How does a small helical protein grip a surface where acidic side chains, exposed backbone and a few greasy residues lie side by side, many of them on loops? That was the problem posed by this site on TRAF-interacting protein with FHA domain-containing protein A, from Cyprininae. The structures and binding outcomes described here were all computed, and none was measured.

The target sequence: MNDNSKLETEELLACLHIHLFHPNQTICPLFHNLPLNQPYKMHAEDQVRLGRDGQTCVFVLNDTSVSRKQLSIQAYRKAGSPFLSFMIQNMSQKVKLMVGGSELRYLERAELDDKVLCRFGRYELLIWQESGDSENKFEVLFEICNTPPSQELGIDVPCKPAVMDTGVPWRSFENGAPASQEPLESDETVVLI

The starting design, an 88-residue minibinder: SPLREAIRRLLIARWEELRLERKRLEAQFIAIMEEYERKIAEIRRTLGGEEQEREELREKRIYVPLKEALQAQMREVERQMREVMRRL

The predicted pose of the binder on its target:
Amino acid sequence: MNDNSKLETEELLACLHIHLFHPNQTICPLFHNLPLNQPYKMHAEDQVRLGRDGQTCVFVLNDTSVSRKQLSIQAYRKAGSPFLSFMIQNMSQKVKLMVGGSELRYLERAELDDKVLCRFGRYELLIWQESGDSENKFEVLFEICNTPPSQELGIDVPCKPAVMDTGVPWRSFENGAPASQEPLESDETVVLI
Amino acid sequence: SPLREAIRRLLIARWEELRLERKRLEAQFIAIMEEYERKIAEIRRTLGGEEQEREELREKRIYVPLKEALQAQMREVERQMREVMRRL
Repeated sequence: MNDNSKLETEELLACLHIHLFHPNQTICPLFHNLPLNQPYKMHAEDQVRLGRDGQTCVFVLNDTSVSRKQLSIQAYRKAGSPFLSFMIQNMSQKVKLMVGGSELRYLERAELDDKVLCRFGRYELLIWQESGDSENKFEVLFEICNTPPSQELGIDVPCKPAVMDTGVPWRSFENGAPASQEPLESDETVVLI
Repeated sequence: SPLREAIRRLLIARWEELRLERKRLEAQFIAIMEEYERKIAEIRRTLGGEEQEREELREKRIYVPLKEALQAQMREVERQMREVMRRL
């Protein structure tokens, strides 16, 4: 197998644009540790990991309410396409991840559409893509929004915190409770403020 | 404001137009790459040596500019998509 059949031109890199919003972003330095407003190069095989823990996440949120590993995005290619696609996975046992109209519990995945609003806790992430024909590389670009993306897109965002009885889901332990530290099927809907 | 909301709806509609145009360009890109690969495979099946090399180079000279033109069109569509997002 040789690549003599490939046309060699300058590659277009796909870019994941991630527009961030949190209502306290002007008061708290939530995004201090992110590479804002500059493309960050990624190999397609590496995961875009976002969370509180700098040891396990390449992109770090400075917020104690965020799980150590909050979410990950993985590039992949569909058969017959030179263009990358992306899949998002919730890595948090504590917080549900909303991806467009879908709710992802711990370890659940969704394909990312060309433009999609993702939410966890009080964070909004508007993720949209530029296509690219590079086999192995893409970019991530973080920017802060001054207004909630949900407001700009006309999407209603629940503003009511979960009932507080509520901060604590009642049980996962009575129905075959896991002995491991692995994912609780989580009734951890508690994370809304 | 009714005016701001009307502008927002127009920008969202423009985004969708651009997304569809990008999809059309991607399909053309795939088609050109497949056509090129078929021609190279036929050349390798039927020719060898210097003749094979000459014919492969001839095809590259035809298809490289076509691929580059599509890449440039995709860059322009994506530039416009970035501008729409900036205004939203």

The binder met the target with two helices, and each mutant was built on, and compared with, the working design, meaning the best one so far.

K67M, in helix 2, was predicted to impair binding severely. The lysine had rested against target L7 and T9, hydrogen bonding to the L7 backbone and to T9. Methionine cannot donate those bonds, which may be why the mutant could not be placed reliably on the target.

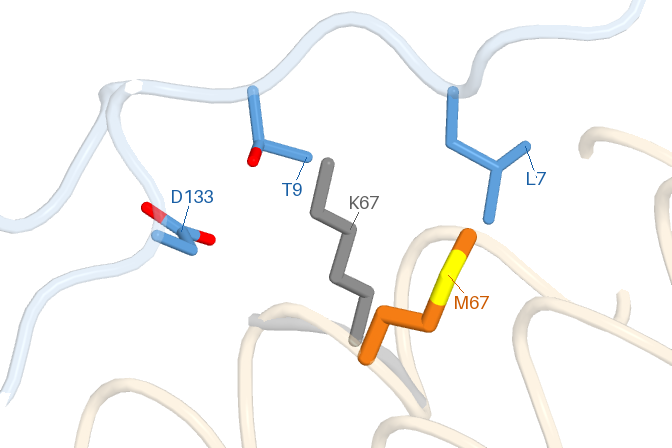
K67M laid onto the earlier pose near target L7, T9 and D133, with the old side chain gray, the new one orange and target residues blue. Each close-up shows one of several predicted models, with close polar atoms joined by dashes; some don't hold up in repeat predictions, and the text doesn't count them.

E26P, in helix 1, left predicted binding about the same. Proline still touched target F83 but gave up the hydrogen bond to S131, and other helix 1 contacts disappeared too. New packing of binder M74 against target S131, G132 and D133 may have compensated. The glutamate stayed.

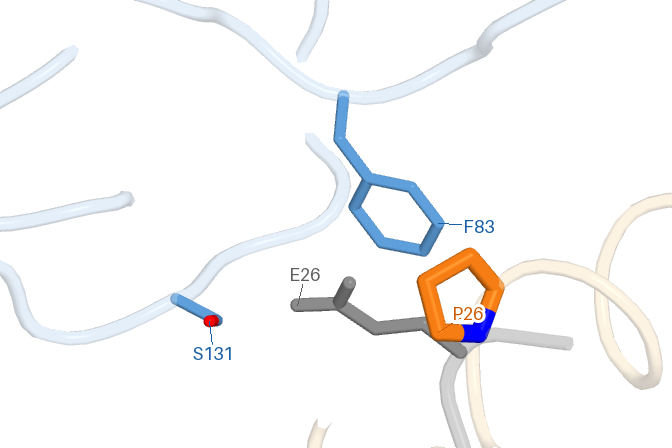
E26P beside target F83 and S131.

E68Q, in helix 2, was predicted to improve binding and entered the working design. Both side chains lay against target T9, and the only new contact was between binder I30 and target S81. Plausibly it helped to remove a negative charge near an acidic loop while keeping a polar group.

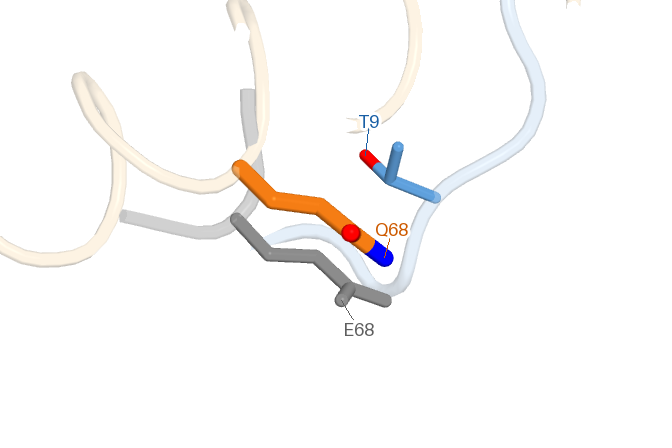
E68Q beside target T9.

With E37I, in helix 1, predicted binding hardly moved, and the mutation was dropped. Contact with target M1 gave way to a glancing touch on S5. Binder I30 also left target S81, suggesting that this contact mattered little.

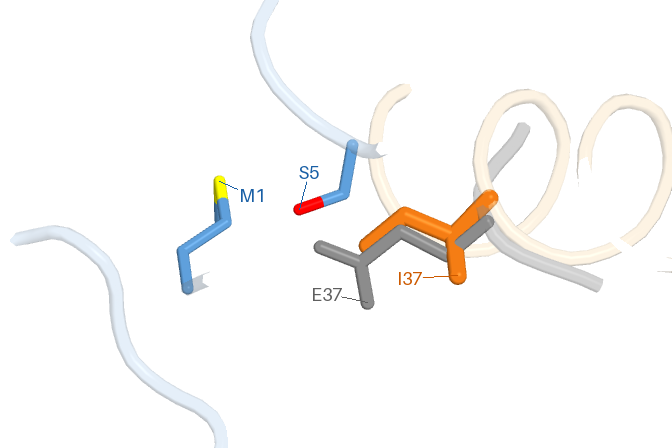
E37I with target M1 and S5.

Q68M was predicted to impair binding greatly. Glutamine had sat against target T9, whereas the methionine mutant had no dependable bound arrangement. The two are similar in length, so the missing polar amide was the likelier cause.

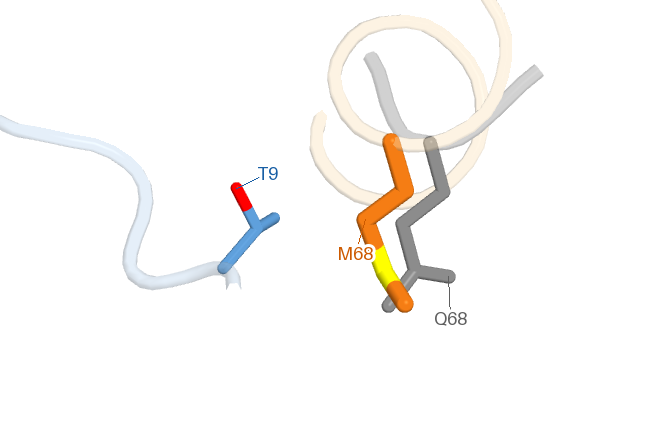
Q68M laid onto the earlier pose beside target T9.

For R82A, in helix 2, the prediction was impaired binding. Alanine still reached target W128 but lost the packing and salt bridge with E130. Binder M85 picked up target L126, apparently too little to replace the charge pair.

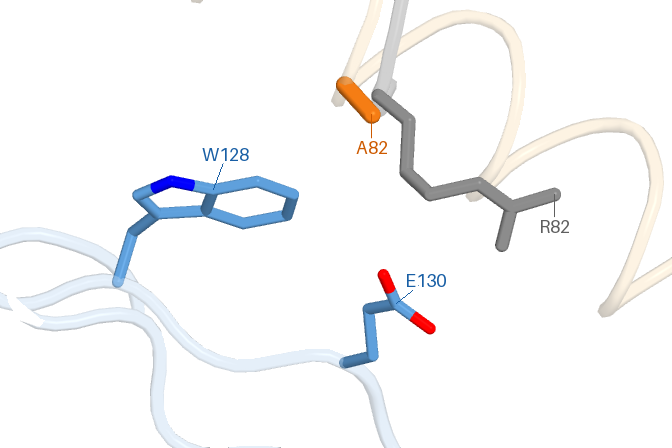
R82A with target W128 and E130.

M74E, in helix 2, was predicted to impair binding sharply. Methionine had leaned on target F83, and with glutamate no trustworthy complex emerged. A carboxylate is costly to strip of water, and probably suited neither that aromatic ring nor the acidic residues nearby.

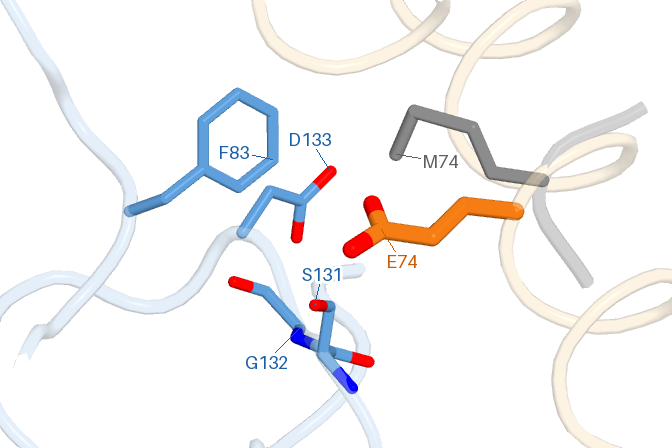
M74E laid onto the earlier pose near target F83, S131, G132 and D133.

Next door, R75Y was expected to impair binding. Arginine had lain against target L12, while tyrosine found no lasting partner, and binder R8 stopped packing against target E152. A flexible, positive side chain may have fitted here better than a rigid ring.

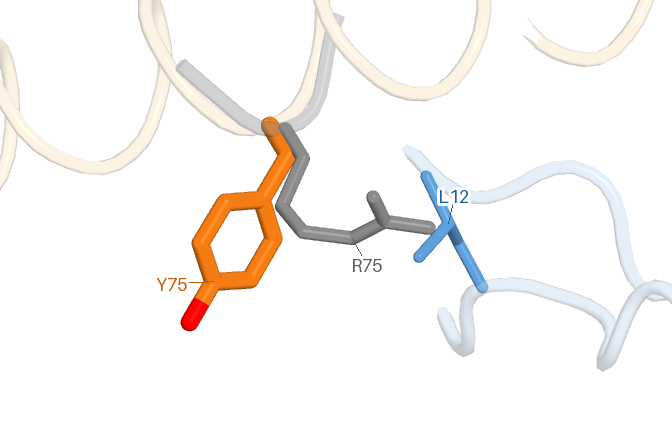
R75Y beside target L12.

W15Y, in helix 1, brought a large predicted impairment. Tryptophan had covered target D114 and K115, but tyrosine retained only K115, and binder I30 lost target S81. The broader indole probably supplied coverage that a smaller aromatic could not.

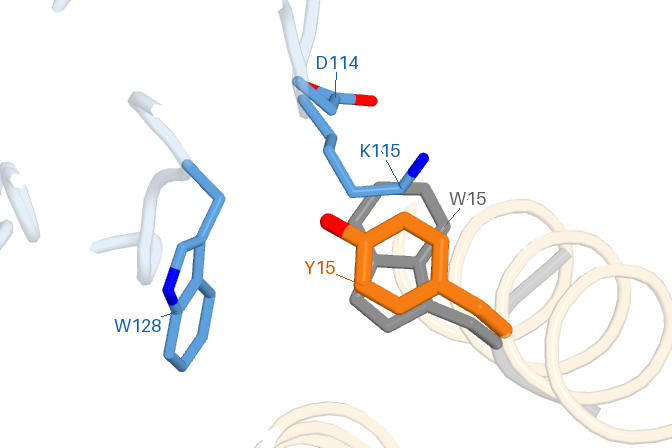
W15Y with target D114, K115 and W128.

K23L, in helix 1, was predicted to impair binding. Lysine had only brushed target D114, and leucine made no persistent contact. Binder R22 and M74 gained packing on target D114 and L12 respectively, so the penalty may have been electrostatic, since opposite charges attract even without close contact.

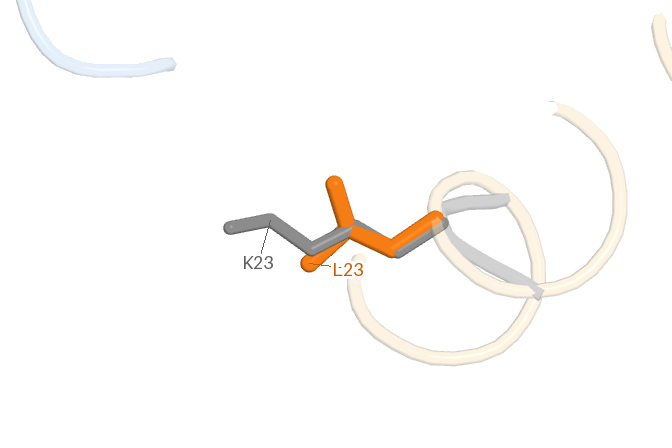
K23L with the old binder laid onto the new pose and no target residue near enough to draw.

Q71L, in helix 2, made little difference to predicted binding and was not kept. Hydrogen bonds to target T9, D133 and the E10 backbone were exchanged for packing on L12 and D133. New salt bridges, from binder K67 to target D133 and binder R75 to target E10, may have balanced the trade.

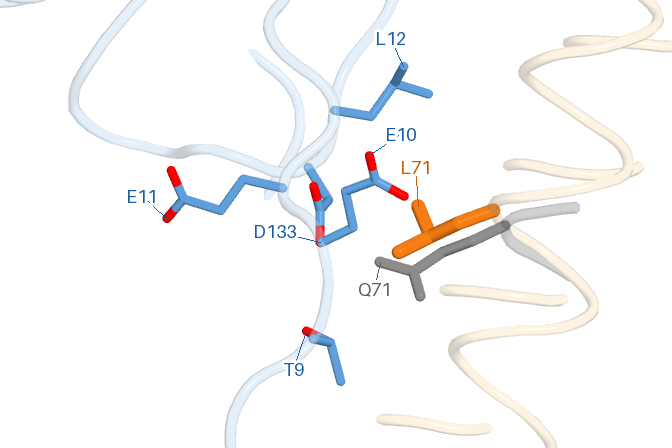
Q71L among target T9, E10, E11, L12 and D133.

Y36S, in helix 1, was predicted to leave binding roughly unchanged, so tyrosine remained. Serine abandoned the packing on target S5 and L7 and the hydrogen bond to the S5 backbone. Binder M33, Y63 and K67 also lost interactions with L7, though M33 gained target P82. Some contacts along this end of the target seemed dispensable.

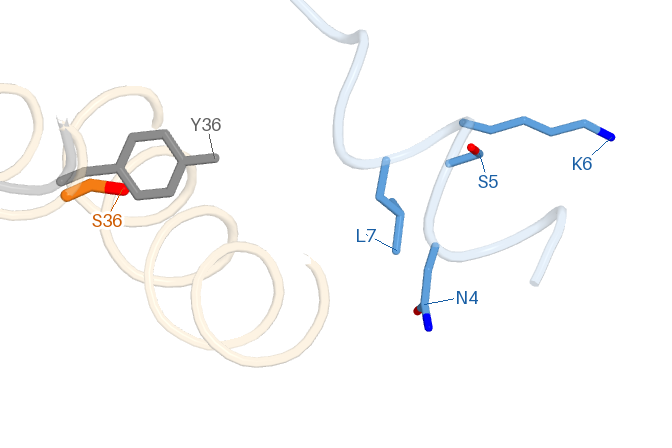
Y36S with target N4, S5, K6 and L7.

Y63K, in helix 2, impaired predicted binding. Both residues touched target L7, so the contacts alone did not explain it. A ring may simply have offered leucine a better nonpolar surface.

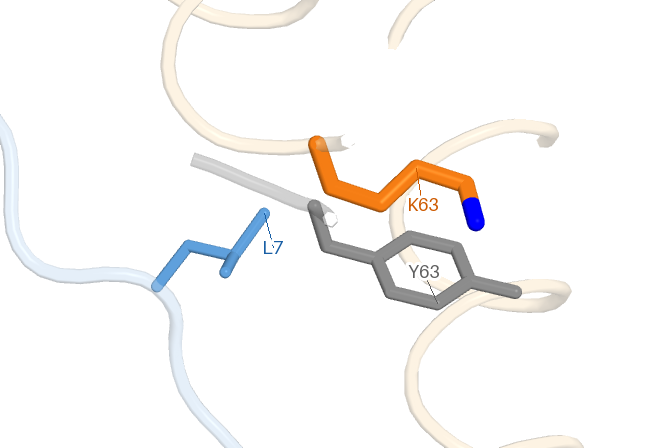
Y63K beside target L7.

F29Y, in helix 1, was predicted to improve binding, and it joined E68Q in the working design. The ring kept its place against target P82, F83 and D133, and tyrosine added a hydrogen bond to D133. Elsewhere, binder R82 gained target H17 and binder I30 lost target S81. The likely benefit was a polar interaction added without sacrificing the ring's packing.

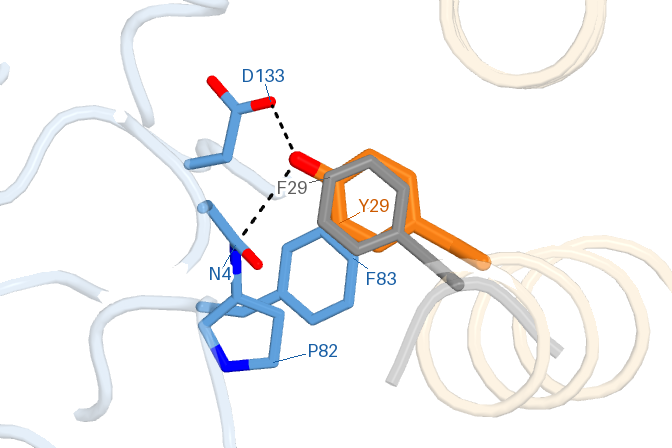
F29Y with target N4, P82, F83 and D133.

With R44I, in helix 1, binding was predicted to be impaired. Neither residue held a stable contact with the target, although distant binder M85 lost target K115. The contacts gave no direct explanation, but reduced positive charge was one possibility.

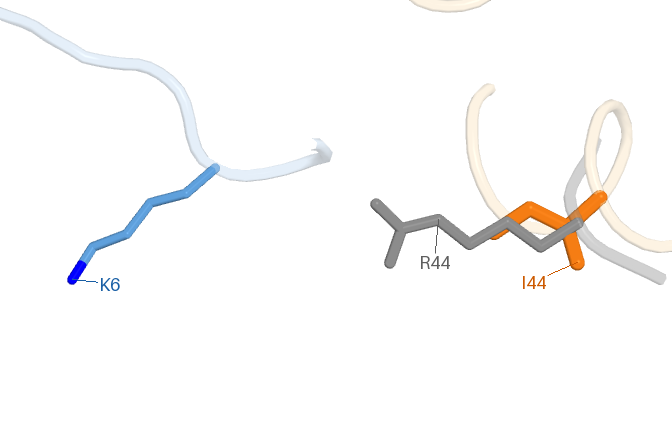
R44I near target K6.

R22Y, in helix 1, was predicted to impair binding heavily. Arginine had formed a salt bridge with target D114 and a hydrogen bond to the Q129 backbone, and the mutant could not be positioned with confidence. Neutral tyrosine presumably could not tie those groups together as a guanidinium did.

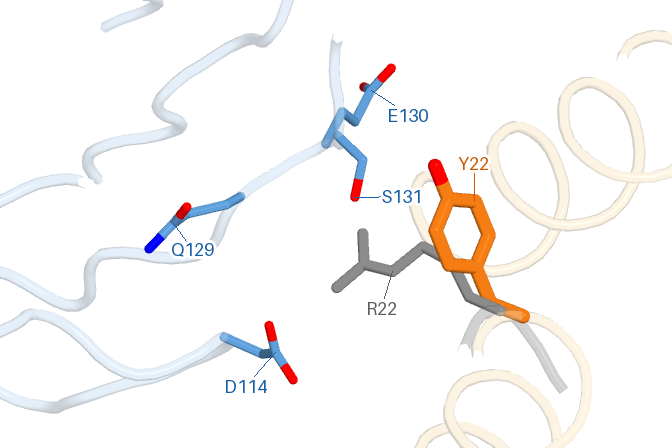
R22Y laid onto the earlier pose near target D114, Q129, E130 and S131.

Q68L greatly impaired computed binding. Leucine still lay against target T9, so no lost contact accounted for it. Taken with glutamate and methionine, the result suggested that this position favored a side chain that was polar yet uncharged.

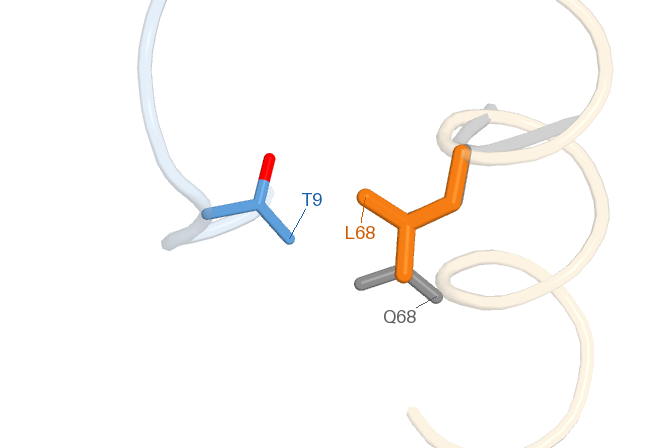
Q68L beside target T9.

M33Y, in helix 1, had no clear effect on predicted binding and was set aside. Tyrosine left target L7 to lie along G80, S81 and P82 and hydrogen bond to R77. The binder shifted, pulling its Y36 and Y63 off target L7 and its I30 off target P82, so gains and losses may have cancelled.

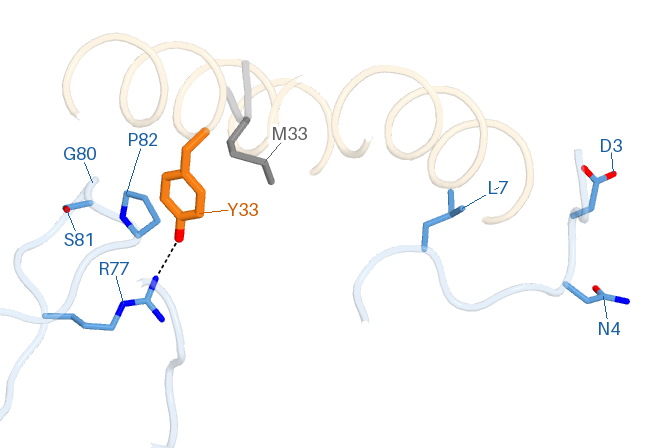
M33Y with target D3, N4, L7, R77, G80, S81 and P82.

The best design overall was F29Y/E68Q, which had a confidently modelled interface and was predicted to bind far better than the start.

Its sequence: SPLREAIRRLLIARWEELRLERKRLEAQYIAIMEEYERKIAEIRRTLGGEEQEREELREKRIYVPLKQALQAQMREVERQMREVMRRL

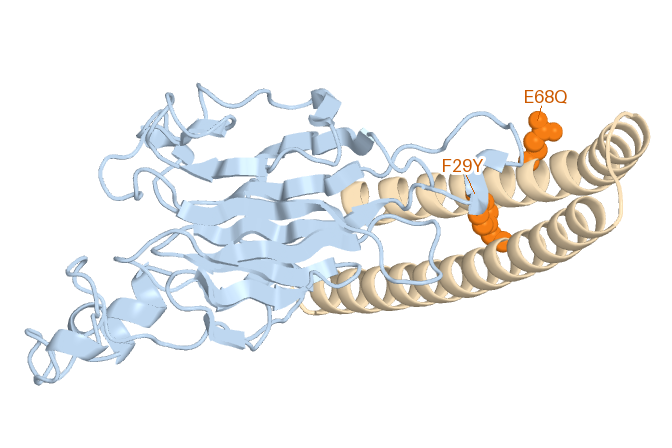
The whole final complex, with the target pale blue, the binder pale orange and the F29Y/E68Q side chains as orange spheres.

For this target, the predictions favored positive binder residues facing the acidic ones, above all R22 at target D114, and also R82 at target E130. They favored a broad aromatic at binder position 15 over target D114 and K115, nonpolar M74 against target F83, and a tyrosine at 29 that could both pack there and hydrogen bond to target D133. Along target L7 and T9, they preferred a binder with an aromatic at 63, a hydrogen-bonding lysine at 67 and a neutral amide at 68.

Binder positions 26, 33, 36, 37 and 71 each tolerated the one replacement tried. The changes to avoid, by these predictions, were a hydrophobic residue at 68, an acid at 74, a smaller ring at 15, and removal of the lysines and arginines tested, even those with little direct contact.